Mutating an Antibody Against an HNH Endonuclease Motif Protein

A tryptophan, flanked by a phenylalanine and a glycine, lay at the heart of the modelled antibody site on an HNH endonuclease signature motif containing protein from Enterobacteriaceae. The structures and binding changes described here were all computed, not measured.

The target sequence was: MTKTQIELEEVRDRLTICSGYEWEIYPKNNRYIVSEYGEIYTTIGKGRILKPSVMKSGYIRYNLENGHEYIHRIVSFTFWGDQTEDGLEVDHIDRNKSNNHYTNLRWVTRKENCNNRGRRSKK

The starting antibody Fv was: VH: EVQLVESGGGLVQPGGSLRLSCAASGFTFDDYYMHWVRQAPGKGLEWVAYINPDDGSTSYADSVKGRFTISADTSKNTAYLQMNSLRAEDTAVYYCARSLDDSPYFFAYWGQGTLVTVSS VL: DIQMTQSPSSLSASVGDRVTITCRASQSVYYYLAWYQQKPGKAPKLLIYSVRHLYSGVPSRFSGSRSGTDFTLTISSLQPEDFATYYCQQQYNILRPATFGQGTKVEIK

Predicted structure:
């Protein structure tokens, strides 16, 4: 059964209180709740934290109800909105593909993304 | 230490032109977006424009589009705001600001501002 | 353009008071939200970026939160140096204009 919006918001709020950091309902599918660090809670059934897959490329991917998606895209859609229609791509600011905290992700032009490929991050 | 110093403000007649400069030091200039933000006397803040010095991309507020041009000279670590067809409502203190990191968001460093007065 | 509406426009408070300032976006800006402090004759200072992350050197009495399109800046115990004007600011997309709220002036009671 599909949970109501109120029930989903209550789960999100409980996750935020218990963890001490932000969780938000995934805008592409409200059956998932996404943490600021890139954890995913499914509200399907009794609910649970999903396990990711680490790809050979170093990117982290999840198997969602309607297929696979990379966590940097999931986090960016959730905390930064979907900007693909403007031709933008998601970039890891520090170039660490395992750091999917939303403050390490940004929407950039394809040209900017290619330029960052060889650049050093701050630090 | 990061420093931003604006210059070029002054009194100008409506329809006139003025070029502001923002001299930057203490960081790798090409790595950060540079912004102009203005504040009319007794009023709030209004974003004006940004430039990414790395690739030259720019964006402008609707209120200045077509009249103002932001540019950068990376050899001088300086951003510029060319202001043409000035109007009385352009009267403000103009701040330059640098982004927090190499993303364009959030203005971590600000200059002291330079006053532009557009009056007949 | 996304409009940011701050409330209140001004408030009077005493040292030690809990102060809350709100900012409402005309549409979702997700986490593209920062707070700035400005004292008279001075440039703004970044306080909080990405809704709730304190900028370097900002005291922990400042905090930020989000509920949908409503954003809150809280000062848990007002100090003498906190009397200033506060602005929220968004930039939802690098291809679109950034906008600021109108400001909230915090004055000594």
């Amino acid at each position: 059964m599909t949970k109501t919006q109120i029930e989903l918001e209550e789960v999100r709020d409980r996750l935020t209180i218990c963890s001490g950091y932000e969780w938000e309902i995934y805008p592409k599918n409200n059956r998932y709740i996404v943490s600021e660090y890139g954890e995913i809670y499914t509200t399907i059934g009794k609910g649970r934290i999903l396990k990711p897959s680490v790809m050979k490329s170093g990117y982290i991917r999840y198997n969602l109800e309607n297929g696979h998606e990379y966590i940097h895209r999931i986090v960016s859609f959730t905390f930064w909105g979907d900007q693909t229609e403007d031709g933008l791509e998601v970039d890891h600011i520090d170039r660490n593909k395992s750091n999917n905290h939303y403050t390490n992700l940004r929407w950039v032009t394809r040209k900017e993304n290619c330029n960052n490929r060889g650049r050093r991050s701050k630090k | 230490e990061v420093q931003l110093v604006e210059s070029g403000g002054g009194l100008v007649q409506p329809g006139g032109s003025l070029r502001l400069s923002c001299a930057a030091s203490g960081f790798t200039f090409d790595d950060y977006y540079m912004h102009w933000v203005r504040q009319a006397p007794g009023k709030g803040l209004e974003w004006v424009a940004y430039i990414n010095p790395d690739d030259g991309s720019t964006s402008y507020a609707d209120s200045v589009k077509g009249r103002f041009t932001i540019s950068a000279d990376t050899s001088k670590n300086t951003a510029y705001l060319q202001m043409n067809s000035l109007r009385a409502e352009d009267t403000a203190v103009y701040y330059c600001a640098r982004s927090l990191d190499d993303s364009p968001y959030f203005f971590a460093y600000w200059g002291q501002g330079t006053l532009v007065t557009v009056s007949s | 353009d996304i409009q940011m509406t701050q409330s209140p426009s001004s408030l009077s408070a005493s040292v030690g008071d809990r102060v809350t300032i709100t900012c409402r976006a005309s549409q979702s800006v997700y986490y593209y939200l920062a707070w700035y402090q400005q004292k008279p004759g001075k440039a703004p200072k970044l306080l909080i970026y990405s809704v709730r992350h304190l900028y370097s050197g900002v005291p922990s009495r400042f905090s930020g939160s989000r509920s949908g399109t409503d954003f809150t800046l809280t000062i848990s115990s007002l100090q003498p140096e906190d009397f200033a004007t506060y602005y929220c600011q968004q930039q939802y997309n690098i291809l679109r204009p950034a906008t600021f709220g109108q400001g909230t002036k915090v004055e000594i009671k």

Residues are numbered sequentially along each chain. In the starting model, light-chain Tyr30, Tyr31 and Tyr32 and heavy-chain Phe106 surrounded the target's Trp80. Light-chain Arg52 and Arg66 paired with target glutamates, while heavy-chain Asp102 paired with target Arg106. Each design was made from, and compared with, the best so far, called the reference.

Light-chain Y31N was predicted to bind far worse. Tyr31 had hydrogen-bonded to the target's Glu22 and Glu24 and lain against Phe79, Trp80 and Tyr102. With asparagine, no reliable binding arrangement emerged, suggesting that a small amide could not replace the broad ring.

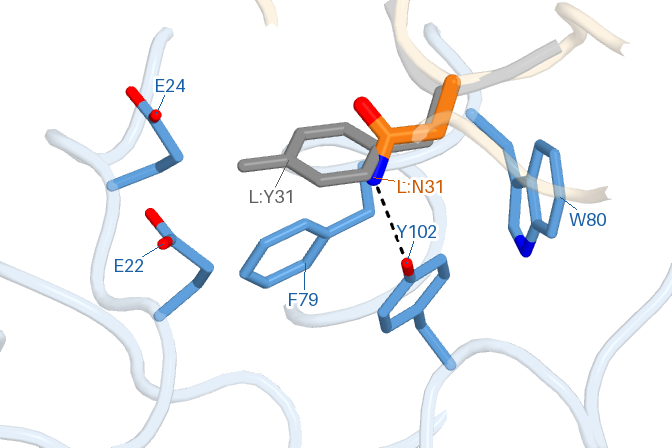
Light-chain Y31N, with the old side chain gray, the new one orange, and target Glu22, Glu24, Phe79, Trp80 and Tyr102 blue. Only one of the repeated predictions is pictured each time, with dashes for its possible hydrogen bonds; the text follows the consensus of the predictions, so the two can differ.

Heavy-chain F106V left predicted affinity about the same. Phenylalanine had rested on the target's Trp80, whereas the shorter valine made no consistent contact, so this aromatic pairing appeared dispensable.

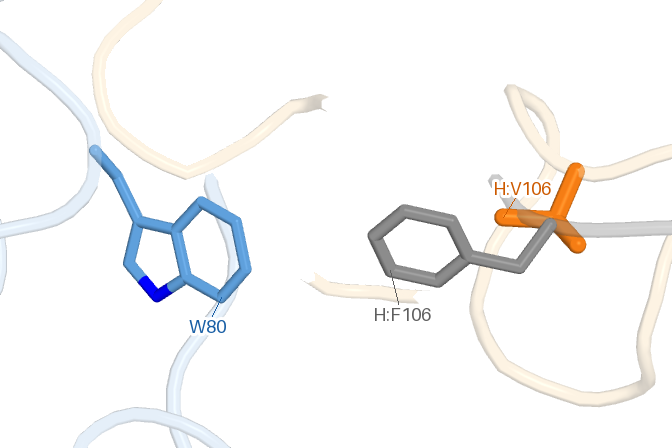
Heavy-chain F106V beside target Trp80.

Heavy-chain D102G also made little difference in silico. Glycine gave up the salt bridge to target Arg106 but kept the backbone hydrogen bond to it. The charge pair apparently contributed little overall.

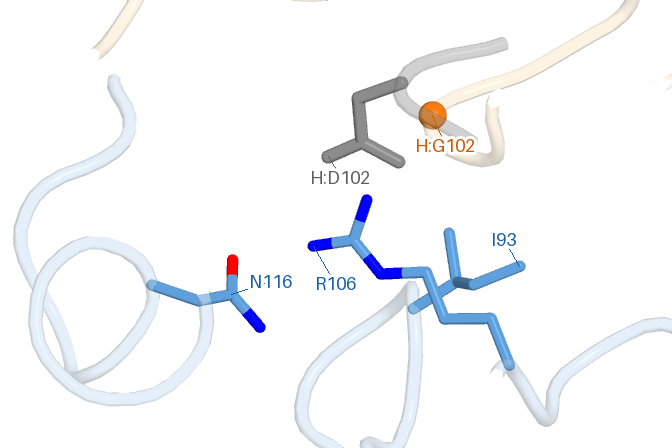
Heavy-chain D102G with target Ile93, Arg106 and Asn116.

With light-chain Y92T, the modelled interaction held steady. Both residues hydrogen-bonded to target Gln83 through their backbone, a contact that needs no particular side chain.

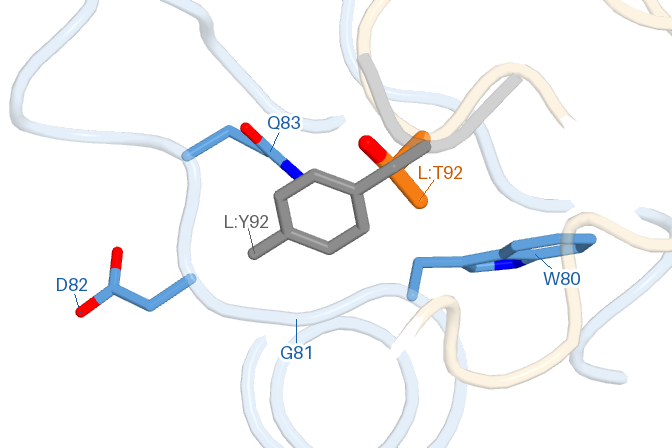
Light-chain Y92T with target Trp80, Gly81, Asp82 and Gln83.

Light-chain H53Y/I94P performed much like the reference in silico. Tyr53 exchanged histidine's hydrogen bond to target Tyr102 for bonds to Glu36 and His101, and its ring touched His101, Tyr102 and Thr103. Pro94 sat against target Leu88, as isoleucine had. The added contacts brought no net gain, and the starting antibody remained the reference.

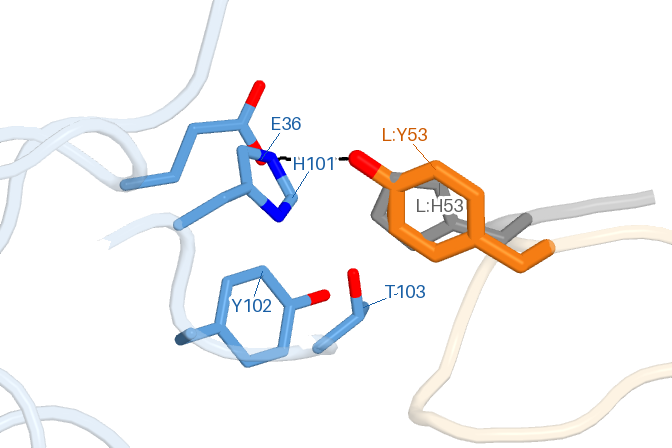
Light-chain H53Y with target Glu36, His101, Tyr102 and Thr103.

Heavy-chain D102R was predicted to strengthen binding and became the reference. Arginine kept the backbone hydrogen bond to target Arg106, lay along Ile93, and hydrogen-bonded to Asn116 and the Ile93 backbone. It also put a positive charge near the target's Arg95 and Arg106. Its longer reach may have outweighed that repulsion, although charge alone would have argued against the mutation.

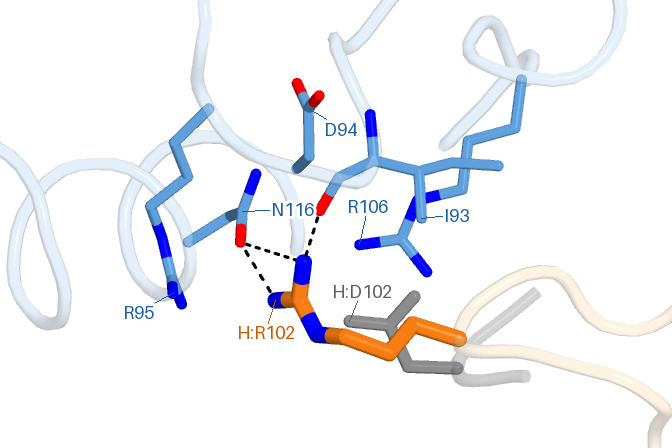
Heavy-chain D102R with target Ile93, Asp94, Arg95, Arg106 and Asn116.

Heavy-chain Y105Q had no clear effect on predicted binding. Tyrosine had only grazed the target's Arg106 and Trp107, so there was probably little to lose when glutamine failed to engage them.

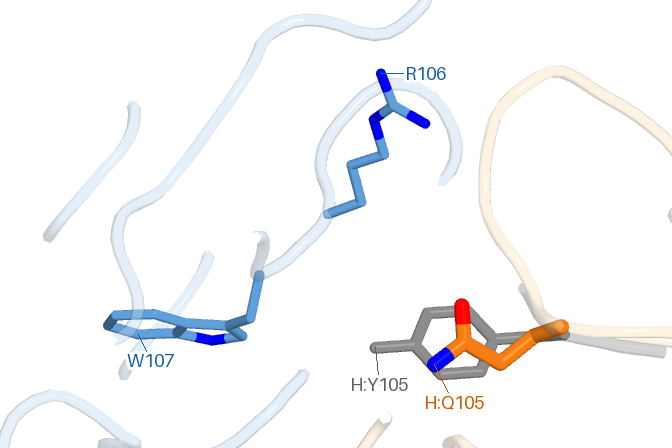
Heavy-chain Y105Q with target Arg106 and Trp107.

Light-chain Y30F/Y31S underperformed in silico. Phe30 preserved the packing against target Phe79, Trp80 and Gly81. Ser31 still bonded to the Phe79 backbone and touched Trp80 and Tyr102, but it lost both glutamates and the packing on Phe79. Given Y31N, the missing ring was the likelier cause, though the two mutations were not separated.

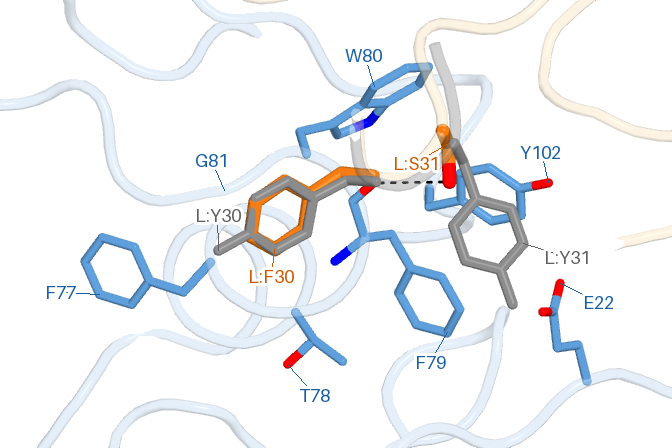
Light-chain Y30F/Y31S with target Glu22, Phe79, Trp80, Gly81 and Tyr102.

Predicted affinity fell with heavy-chain F106Y. Tyrosine scarcely reached target Trp80, where phenylalanine had packed. Since valine had lost that contact harmlessly, the added hydroxyl may instead have been hard to accommodate, through its bulk or its polarity.

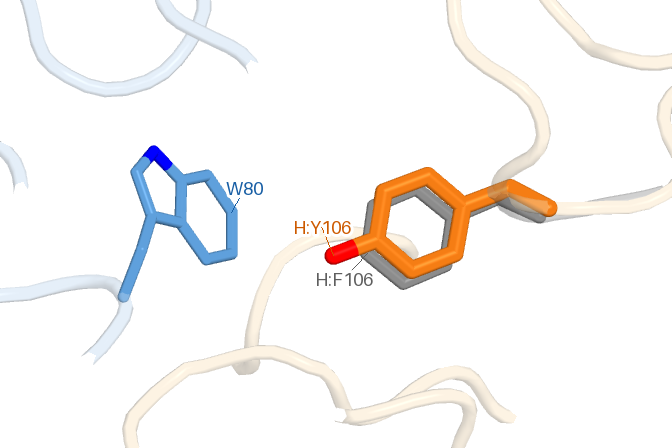
Heavy-chain F106Y beside target Trp80.

Heavy-chain R102E with light-chain Y30I was predicted to bind far worse, and the complex could not be modelled with confidence. One mutation removed the arginine reaching target Ile93 and Asn116, and the other removed the ring covering Phe79, Trp80 and Gly81. Either could have been responsible, and negative charge alone was a poor explanation because aspartate had been tolerated at heavy-chain position 102.

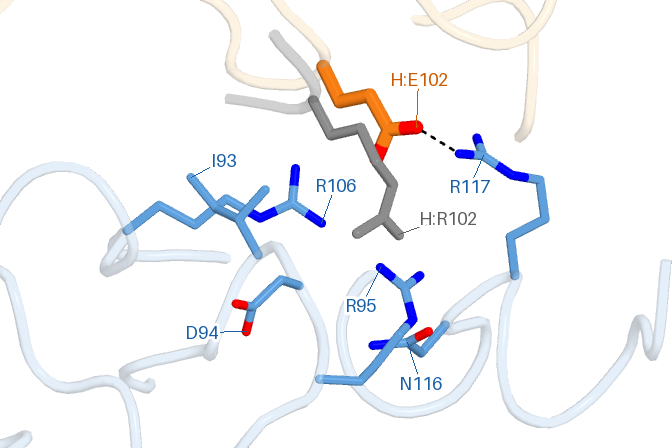
Heavy-chain R102E with target Ile93, Arg95, Arg106 and Asn116.

Heavy-chain R102K with light-chain Y92F left predicted affinity essentially unchanged. Phe92 retained the backbone bond to target Gln83. Lys102 kept only the backbone bond to target Arg106, losing the contacts with Ile93 and Asn116 but also the close approach of like charges. Arginine's particular contacts thus seemed inessential, and another long, basic side chain might serve. The reference kept Arg102.

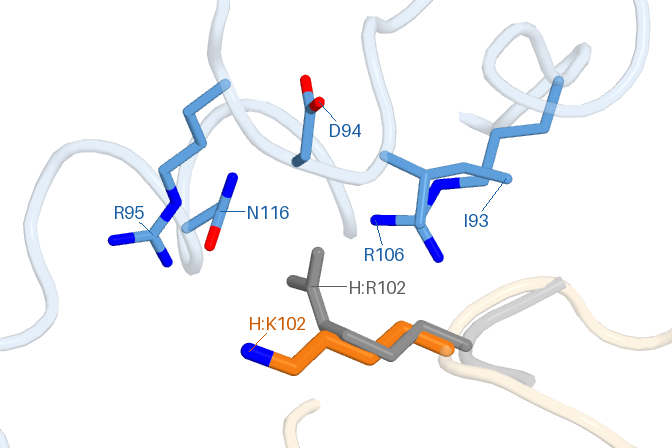
Heavy-chain R102K with target Ile93, Arg95, Arg106 and Asn116.

The modelled interaction got weaker with heavy-chain D30T and light-chain R52Y. Asp30 had merely brushed target Arg119, and threonine made no lasting contact. Arg52 had formed salt bridges with target Glu22 and Glu36, which neutral tyrosine replaced with packing on Glu22 and a hydrogen bond to Glu36. Lost charge pairing was the more plausible cause, though it was not isolated.

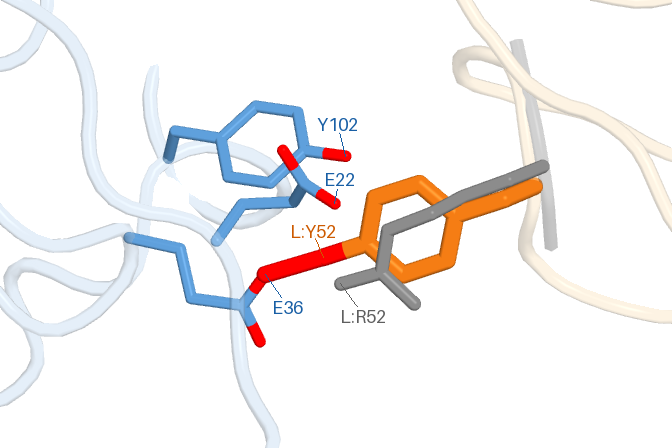
Light-chain R52Y with target Glu22, Glu36 and Tyr102.

Light-chain Y32N outperformed the reference in silico and replaced it. Asparagine still touched target Trp80 but lacked tyrosine's hydrogen bonds to Gln83 and the Trp80 backbone. Elsewhere, light-chain His53 and Tyr92 gained packing on target Thr103 and Gly81, while light-chain Tyr31 lost Trp80 and heavy-chain Asp31 lost target Arg119. A smaller residue may have let the loops settle differently, but the contacts did not clearly explain the gain.

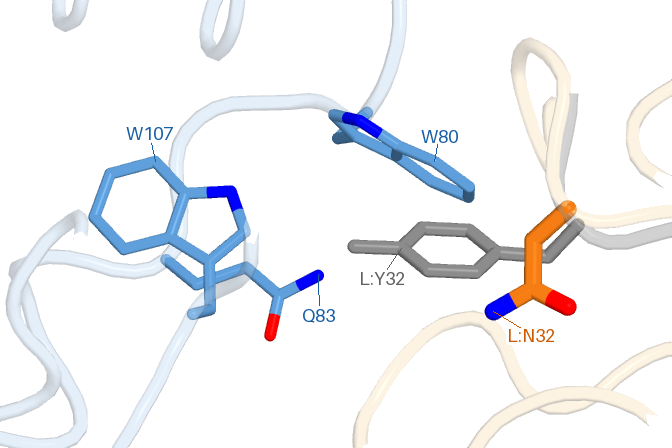
Light-chain Y32N with target Trp80, Gln83 and Trp107.

Light-chain Y31F was predicted to bind about as well as the reference, which kept its tyrosine. Phenylalanine could not hydrogen-bond to target Glu22 and Glu24, yet it packed against them, Phe79 and Tyr102, and held the backbone bond to Phe79. Set beside the asparagine and serine designs, this suggested that the ring mattered more than the hydroxyl.

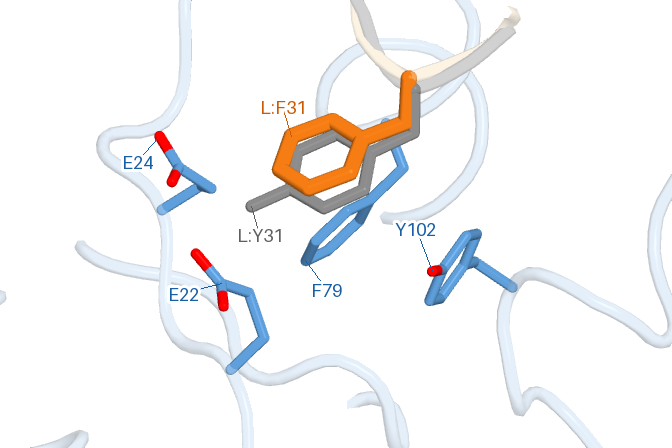
Light-chain Y31F with target Glu22, Glu24, Phe79 and Tyr102.

Light-chain Y30H/R52K was predicted to weaken binding. His30 touched target Phe79, Trp80 and Gly81 as tyrosine had. Lys52 kept the salt bridge to target Glu36 but lost the one to Glu22, and light-chain Tyr31 also lost its hydrogen bond to Glu22. Arginine's broad guanidinium group may span these glutamates better, although histidine's smaller, more polar ring could share the blame.

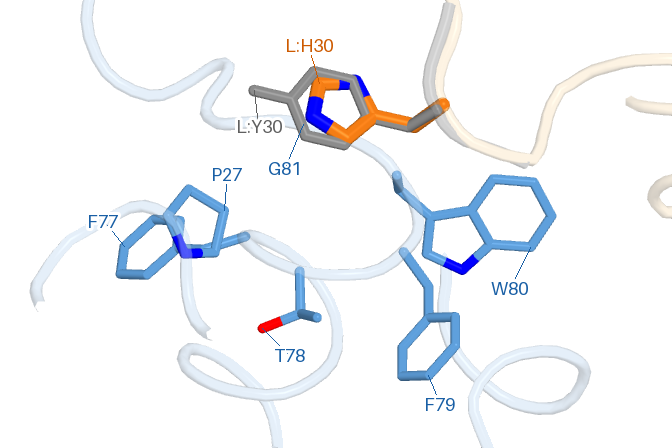
Light-chain Y30H with target Pro27, Phe79, Trp80 and Gly81.

Heavy-chain Y105T barely altered the modelled interaction. Tyrosine had skimmed target Trp80, Gln83 and Trp107, and threonine only skimmed Arg106. Heavy-chain Asp31 and Asp54 picked up contacts with target Arg119 and Asn115, without net benefit.

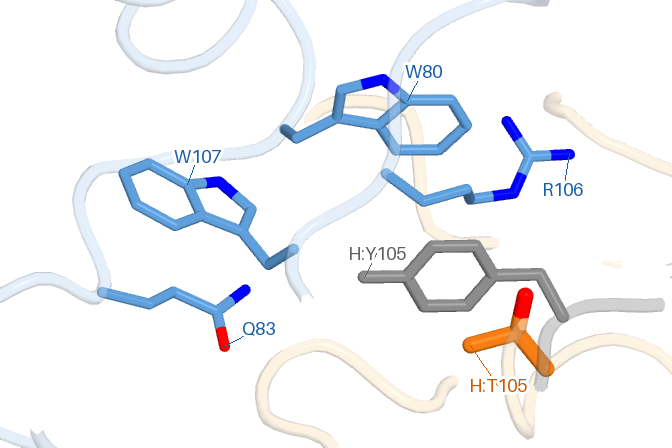
Heavy-chain Y105T with target Trp80, Gln83, Arg106 and Trp107.

Predicted affinity rose with light-chain V29I/Y55F, and both mutations were kept. Neither position contacted the target consistently, before or after. However, heavy-chain Arg102 now packed against target Arg95, and heavy-chain Tyr105 lay on target Arg106 and hydrogen-bonded to the Trp107 backbone. The effect was presumably indirect, perhaps through loop positioning, and could not be assigned to either mutation.

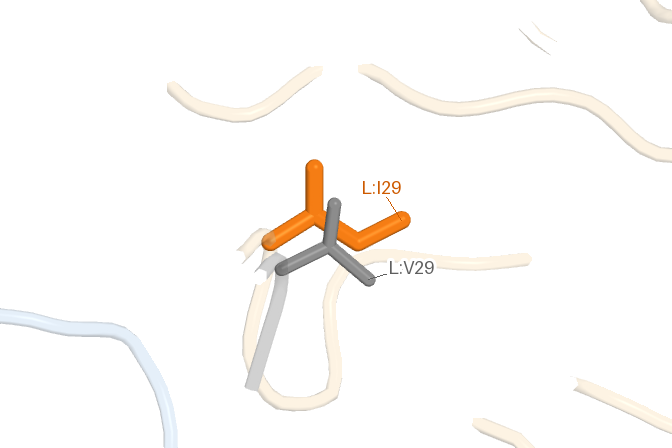
Light-chain V29I, with no target residue close enough to be drawn.

This design was the best overall, combining heavy-chain D102R with light-chain V29I, Y32N and Y55F. It was predicted to bind far better than the starting antibody, with moderate confidence in the modelled interface. In its model, light-chain Asn32 did hydrogen-bond to the target's Trp80 backbone, and light-chain residues 92 to 96 lay across target Gln83, Asp86 and Leu88.

Its sequence was: VH: EVQLVESGGGLVQPGGSLRLSCAASGFTFDDYYMHWVRQAPGKGLEWVAYINPDDGSTSYADSVKGRFTISADTSKNTAYLQMNSLRAEDTAVYYCARSLDRSPYFFAYWGQGTLVTVSS VL: DIQMTQSPSSLSASVGDRVTITCRASQSIYYNLAWYQQKPGKAPKLLIYSVRHLFSGVPSRFSGSRSGTDFTLTISSLQPEDFATYYCQQQYNILRPATFGQGTKVEIK

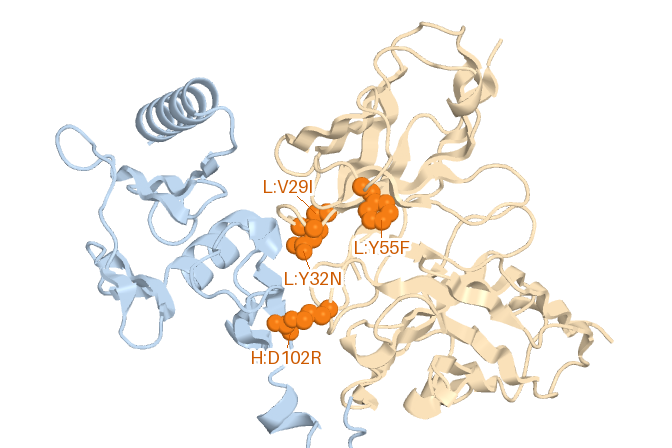
The whole final complex, with the target pale blue, the antibody pale orange, and side chains that differ from the start as orange spheres.

For this target, the predictions favored an aromatic ring, tyrosine or phenylalanine, at light-chain position 31 against target Glu24, Phe79 and Tyr102, with the smaller asparagine at position 32 beside Trp80. They also favored keeping light-chain Tyr30 over target Phe79 to Gly81 and light-chain Arg52 between target Glu22 and Glu36, although both were changed only in paired mutations. Heavy-chain position 102 did best with a long, basic side chain, and light-chain Ile29 and Phe55 helped as a pair from outside the interface. Light-chain position 92 and heavy-chain position 105 were permissive. The choices to avoid, by these predictions, were small polar residues at light-chain position 31, tyrosine at heavy-chain position 106, and heavy-chain Glu102 combined with light-chain Ile30.